Mutating a nanobody against a GlxA family regulator

The target is a GlxA family transcriptional regulator with an amidase domain, from Bradyrhizobium.

Target sequence, possibly a single domain: MFSPPVTGSAAQLLLSAHAAEIVVHALFGERGWIAADPATDLQWTRLQSVKQRMDADLAYPWSIDELARNAGLSRRSFNQKFRMAYGQSAIDYLRAQRLDAARAFLIHQRLSVTEAAYRVGYAHPANFATAFRRRFGHSPSHYQ

Starting nanobody, numbered sequentially along the chain: EVQLVESGGGLVQAGGSLRLSCVASGISVERSFMAWYRQPPGNERDWVATIFGDSTSYADSVKGRFTVSRDNAKNTLYLQMNSLEPEDTATYYCWDIQNDIWGQGTLVTVSS

All structures here are predicted, and every statement about binding is computed from them rather than measured.

1. The S28D variant's predicted affinity for the target is maintained. In CDR1, serine only grazes target W33, whereas aspartate rests against it. The closer contact brings no evident benefit, and the starting design remains the running best.

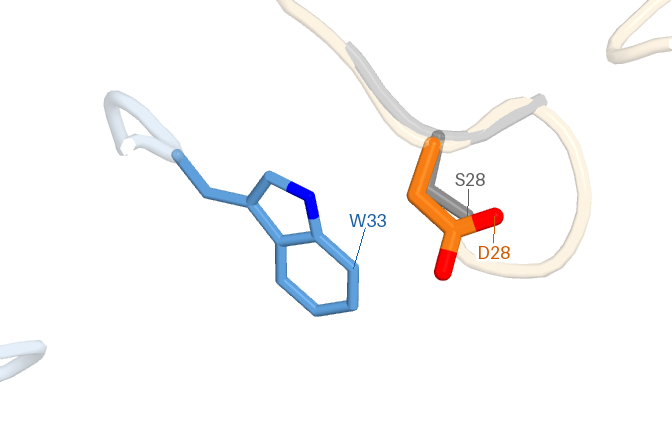
S28D beside target W33, with the old side chain in gray, the new one in orange and target residues in blue. Here and below, any dashes link polar atoms that lie close in one sampled model; the text follows the consensus of the predictions, so the two can differ.

2. Per the model, T50H, F52P and N99L together probably impair recognition of the target severely. In the running best, binder T50 and N99 hydrogen-bond to the target backbone at A85 and A36, respectively, and binder F52 lies against target Q48. The variant has no reliable pose, so lost hydrogen bonds or a proline-distorted CDR2 are only possible explanations.

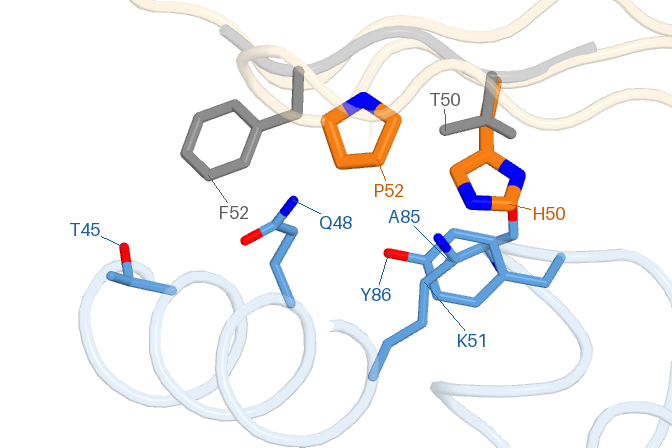
T50H and F52P overlaid on the earlier pose, near target Q48, A85 and Y86.

3. With S57Y, modelled binding weakens. The CDR2 serine hydrogen-bonds to target K51 and touches target Y86. Tyrosine touches both but bonds to target Q48 instead. The pose shifts and binder V2, S55 and Q98 lose contacts, suggesting that the ring fits only at a cost elsewhere.

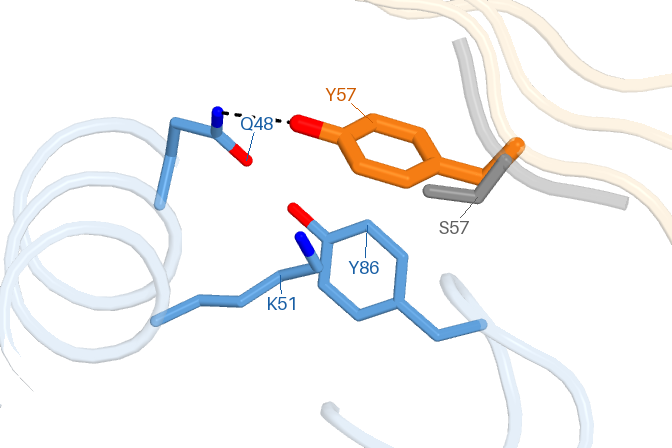
S57Y among target Q48, K51 and Y86.

4. The I97Y variant's computed affinity drops sharply. This CDR3 isoleucine sits against target W44 and A85, and with tyrosine the nanobody cannot be placed with confidence. The site probably suits a compact aliphatic side chain better than a long, polar-tipped aromatic one.

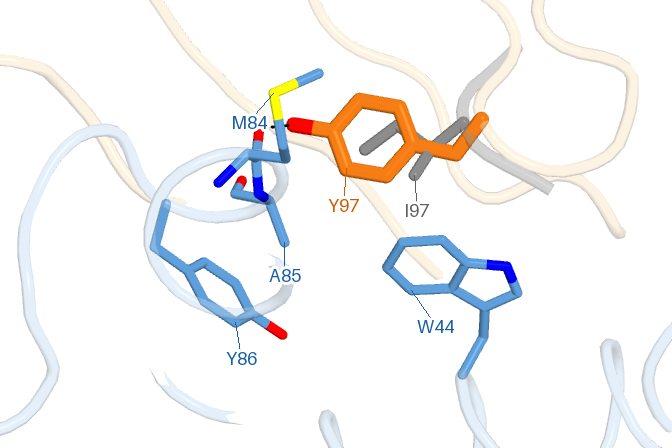
I97Y with target W44, M84, A85 and Y86.

5. Per the model, G26I, R31K and S57Q probably leave recognition intact. Binder position 26 trades a backbone hydrogen bond with target I34 for contact with target W33, while position 31 has no stable contact before or after. Binder Q57 keeps the bond to target K51 and adds one to Y93. Gains and losses may cancel, and none of these mutations is kept.

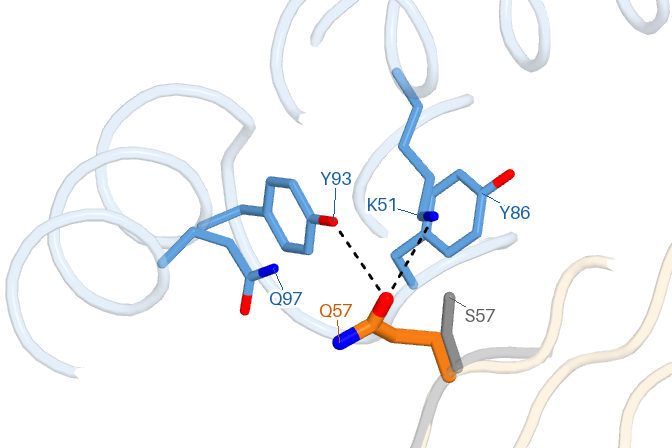
S57Q with target K51, Y86, Y93 and Q97.

6. With I27L and T50V, predicted binding weakens greatly. Binder I27 only brushes the target, whereas T50 bonds to the backbone of target A85. Valine resembles threonine in shape but lacks its hydroxyl, making that bond the likelier issue, although a double mutation with no dependable pose cannot establish it.

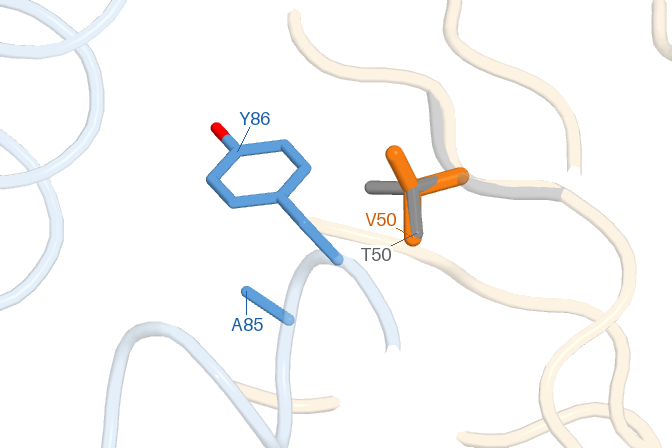
T50V overlaid on the earlier pose, beside target A85 and Y86.

7. The S28W variant's expected affinity is essentially unchanged. Tryptophan leans on target W33, which serine hardly reaches, but the pose moves and binder V2 leaves target I34. As with aspartate, more contact here brings no clear gain, so the serine stays.

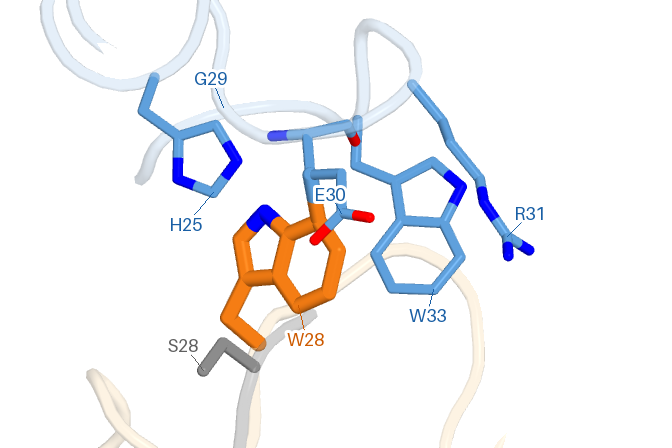
S28W near target H25, G29, E30, R31 and W33.

8. Per the model, G53L probably preserves recognition of the target. Neither glycine nor leucine makes a lasting contact from this CDR2 position. The pose shifts and binder F33 parts from target Q48, apparently at little cost. The starting design is still the running best.

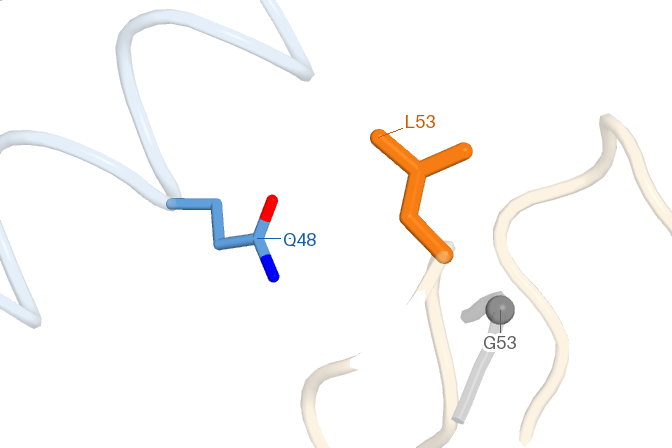
G53L shown with target Q48.

9. With Q98M, predicted binding improves. In CDR3, glutamine touches target W44, while methionine touches both W44 and D41. A flexible, nonpolar side chain plausibly covers this helical surface better than an amide, which is costly to strip of water. This design becomes the running best.

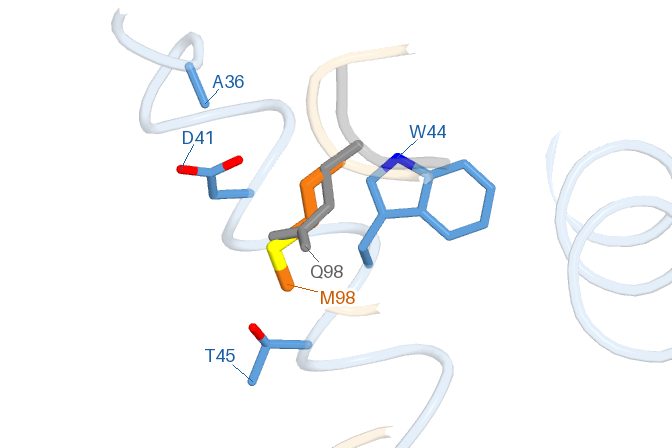
Q98M with target A36, D41, W44 and T45.

10. Adding S57N and I97L increases modelled affinity. Binder N57 retains the hydrogen bond to target K51, and L97 reaches target M84 as well as W44 and A85. Binder F52 gains contact with target T45, while binder F33 and T50 lose some packing. Leucine may fill the hydrophobic patch better, but neither mutation is tested alone. Both join Q98M in the running best.

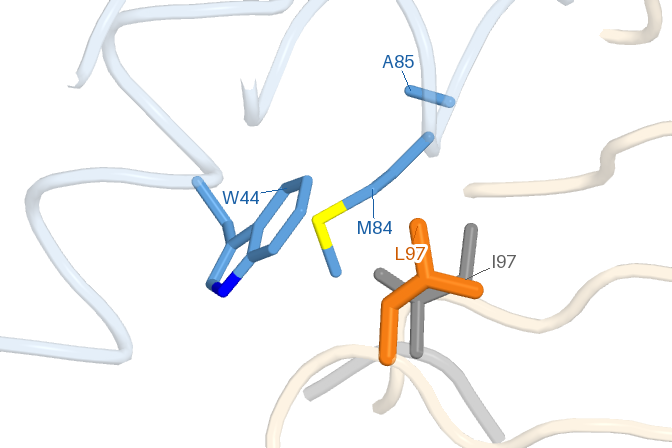
I97L with target W44, M84 and A85.

11. Per the model, I27T, L97T and N99Q probably impair recognition severely. No trustworthy pose emerges. Threonine at 97 may be too small and polar to replace leucine against target W44, M84 and A85, and the longer glutamine may miss the bond to target A36. A contribution from the peripheral I27T cannot be excluded.

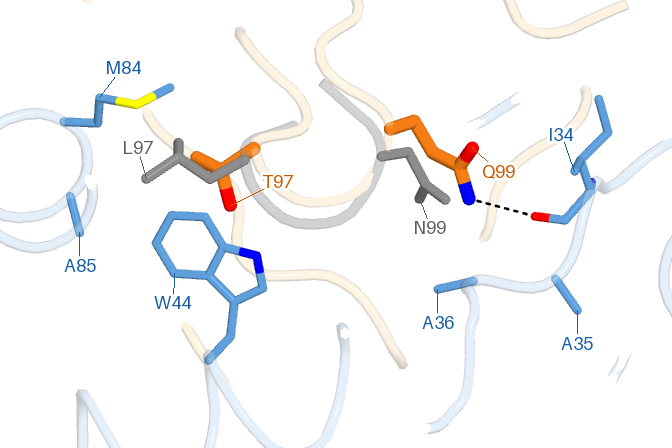
N99Q and L97T near target A35, A36, W44, M84 and A85.

12. With F33V, T50M and L97K, computed binding weakens greatly. The variant's placement is uncertain, but each mutation could harm the same patch. Valine removes a ring from target W44 and A85, methionine removes the hydroxyl suited to bonding with the A85 backbone, and lysine brings charge to a hydrophobic surface.

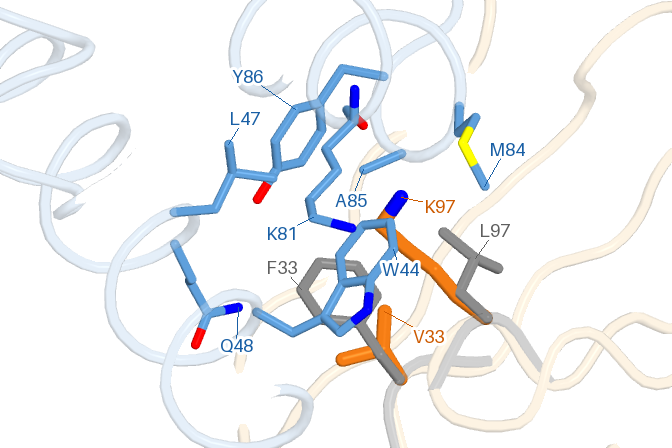
L97K and F33V overlaid on the earlier pose, near target W44, M84, A85 and Y86.

13. The S28N variant's predicted affinity is maintained. Serine has no stable contact in the running best, and asparagine merely skims target F28 and W33. Binder N99 loses its bond to target A36 without an evident penalty. The mutation is not carried forward.

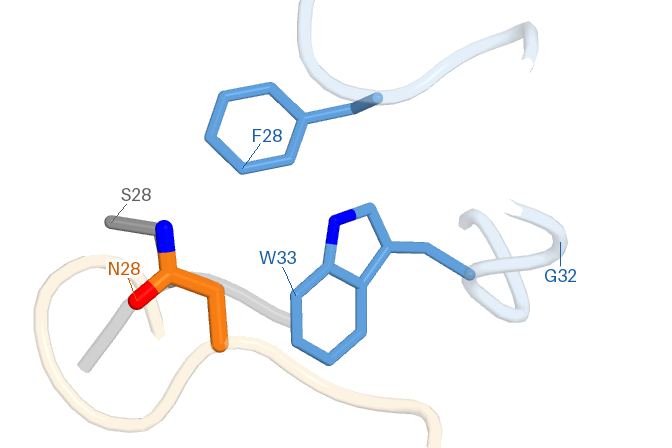
S28N near target F28, G32 and W33.

14. Per the model, F33W and the reversion L97I probably impair recognition. The new tryptophan keeps phenylalanine's contacts, adds target L47 and Q48, and hydrogen-bonds to target Y86. However, the pose shifts, and despite further new contacts, binder positions 97, 52 and 99 lose their links to target M84, T45 and A36, respectively. Either mutation could be responsible, and neither is kept.

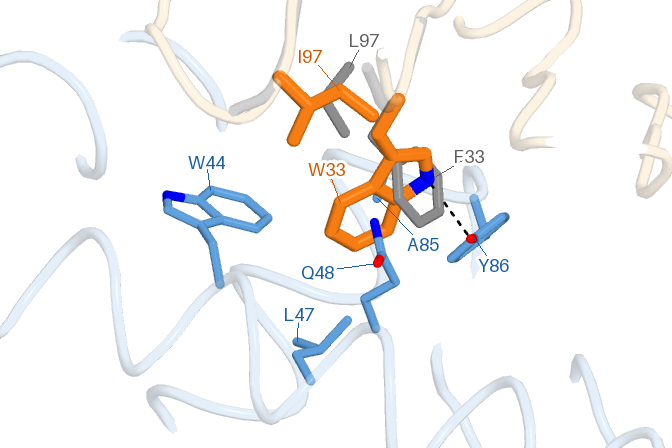
F33W and L97I near target W44, L47, Q48, A85 and Y86, with the old binder overlaid on the new pose.

15. With G26N, F33L and N99G, modelled binding weakens sharply. Binder N26 settles against target I34, but L33 keeps only target W44, losing A85, and G99 gives up the bond to target A36. New contacts with target R31, including a salt bridge from binder D96, apparently cannot offset the losses.

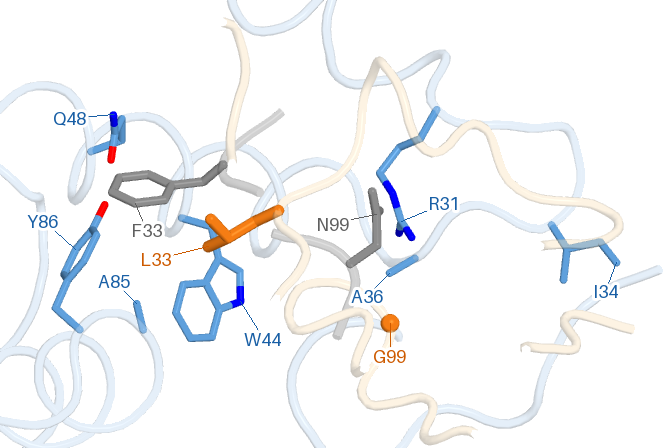
F33L and N99G with target R31, A36, W44 and A85.

16. The G26A, F52Y and N99M variant's predicted affinity increases. Binder A26 forms a backbone hydrogen bond with target I34, which glycine only grazes in the running best, and Y52 turns a packing contact with target T45 into a hydrogen bond. Binder M99 exchanges a hydrogen bond for packing on target A35 and A36, while binder V2, I27 and S28 also engage that loop. A closer fit along the loop may explain the gain, though no mutation is isolated. All three enter the running best.

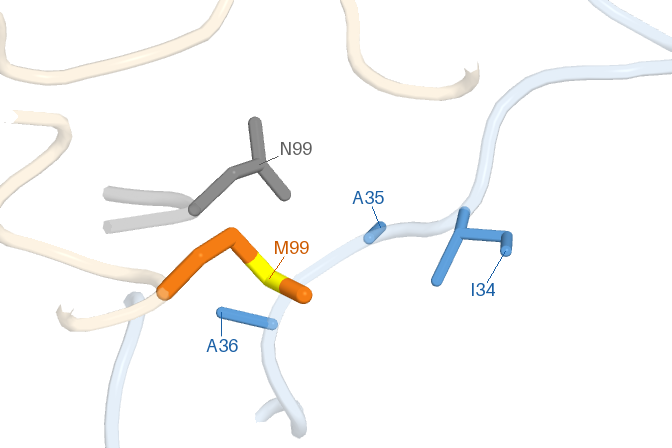
N99M beside target I34, A35 and A36.

17. With A26G and N57H, computed binding weakens. Glycine preserves the backbone bond to target I34, whereas histidine still touches target Y86 but loses the bond to K51. That loss is the likelier cause, echoing S57Y, although glycine's flexibility could contribute. Neither mutation is kept.

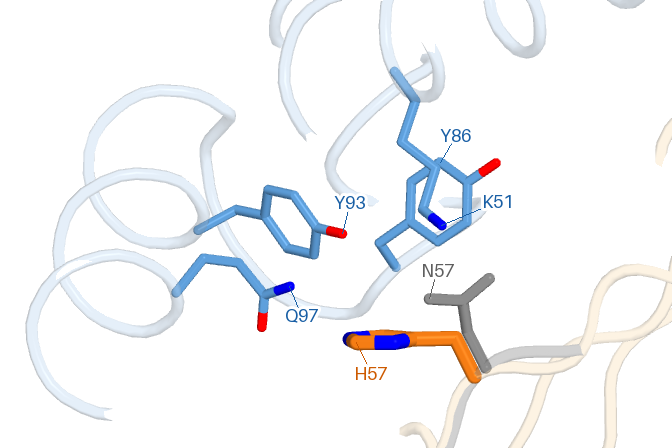
N57H with target K51, Y86, Y93 and Q97.

The best overall is design 16, which carries G26A, F52Y, S57N, I97L, Q98M and N99M. Its interface is modelled with confidence, and it is predicted to bind far better than the start.

Final sequence: EVQLVESGGGLVQAGGSLRLSCVASAISVERSFMAWYRQPPGNERDWVATIYGDSTNYADSVKGRFTVSRDNAKNTLYLQMNSLEPEDTATYYCWDLMMDIWGQGTLVTVSS

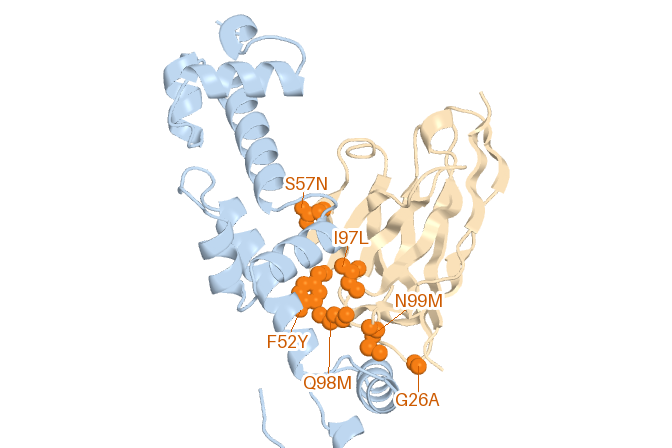
The final complex, with the target in pale blue, the binder in pale orange and the mutated side chains as orange spheres.

The predictions favor a binder that covers target W44, M84 and A85 with well-fitted hydrophobic side chains: phenylalanine at 33, tryptophan at 95, leucine at 97 and methionine at 98. Only Q98M shows a benefit in isolation. Binder Y37, W47 and T50 hydrogen-bond to the target backbone at this patch, and binder D60 pairs with target R135.

Around this core, the favored design has tyrosine at 52 bonding to target T45 and a modest polar residue at 57 bonding to target K51. The target's W33 to A36 loop is met by the backbone of binder position 26 and by methionine at 99. Binder positions 28 and 53 tolerate the substitutions tried but gain nothing.

The predictions disfavor aromatic rings at 57 and 97. On the less certain evidence of combined mutations, they also disfavor polar or charged residues at 97, resizing F33 and losing the hydroxyl of T50.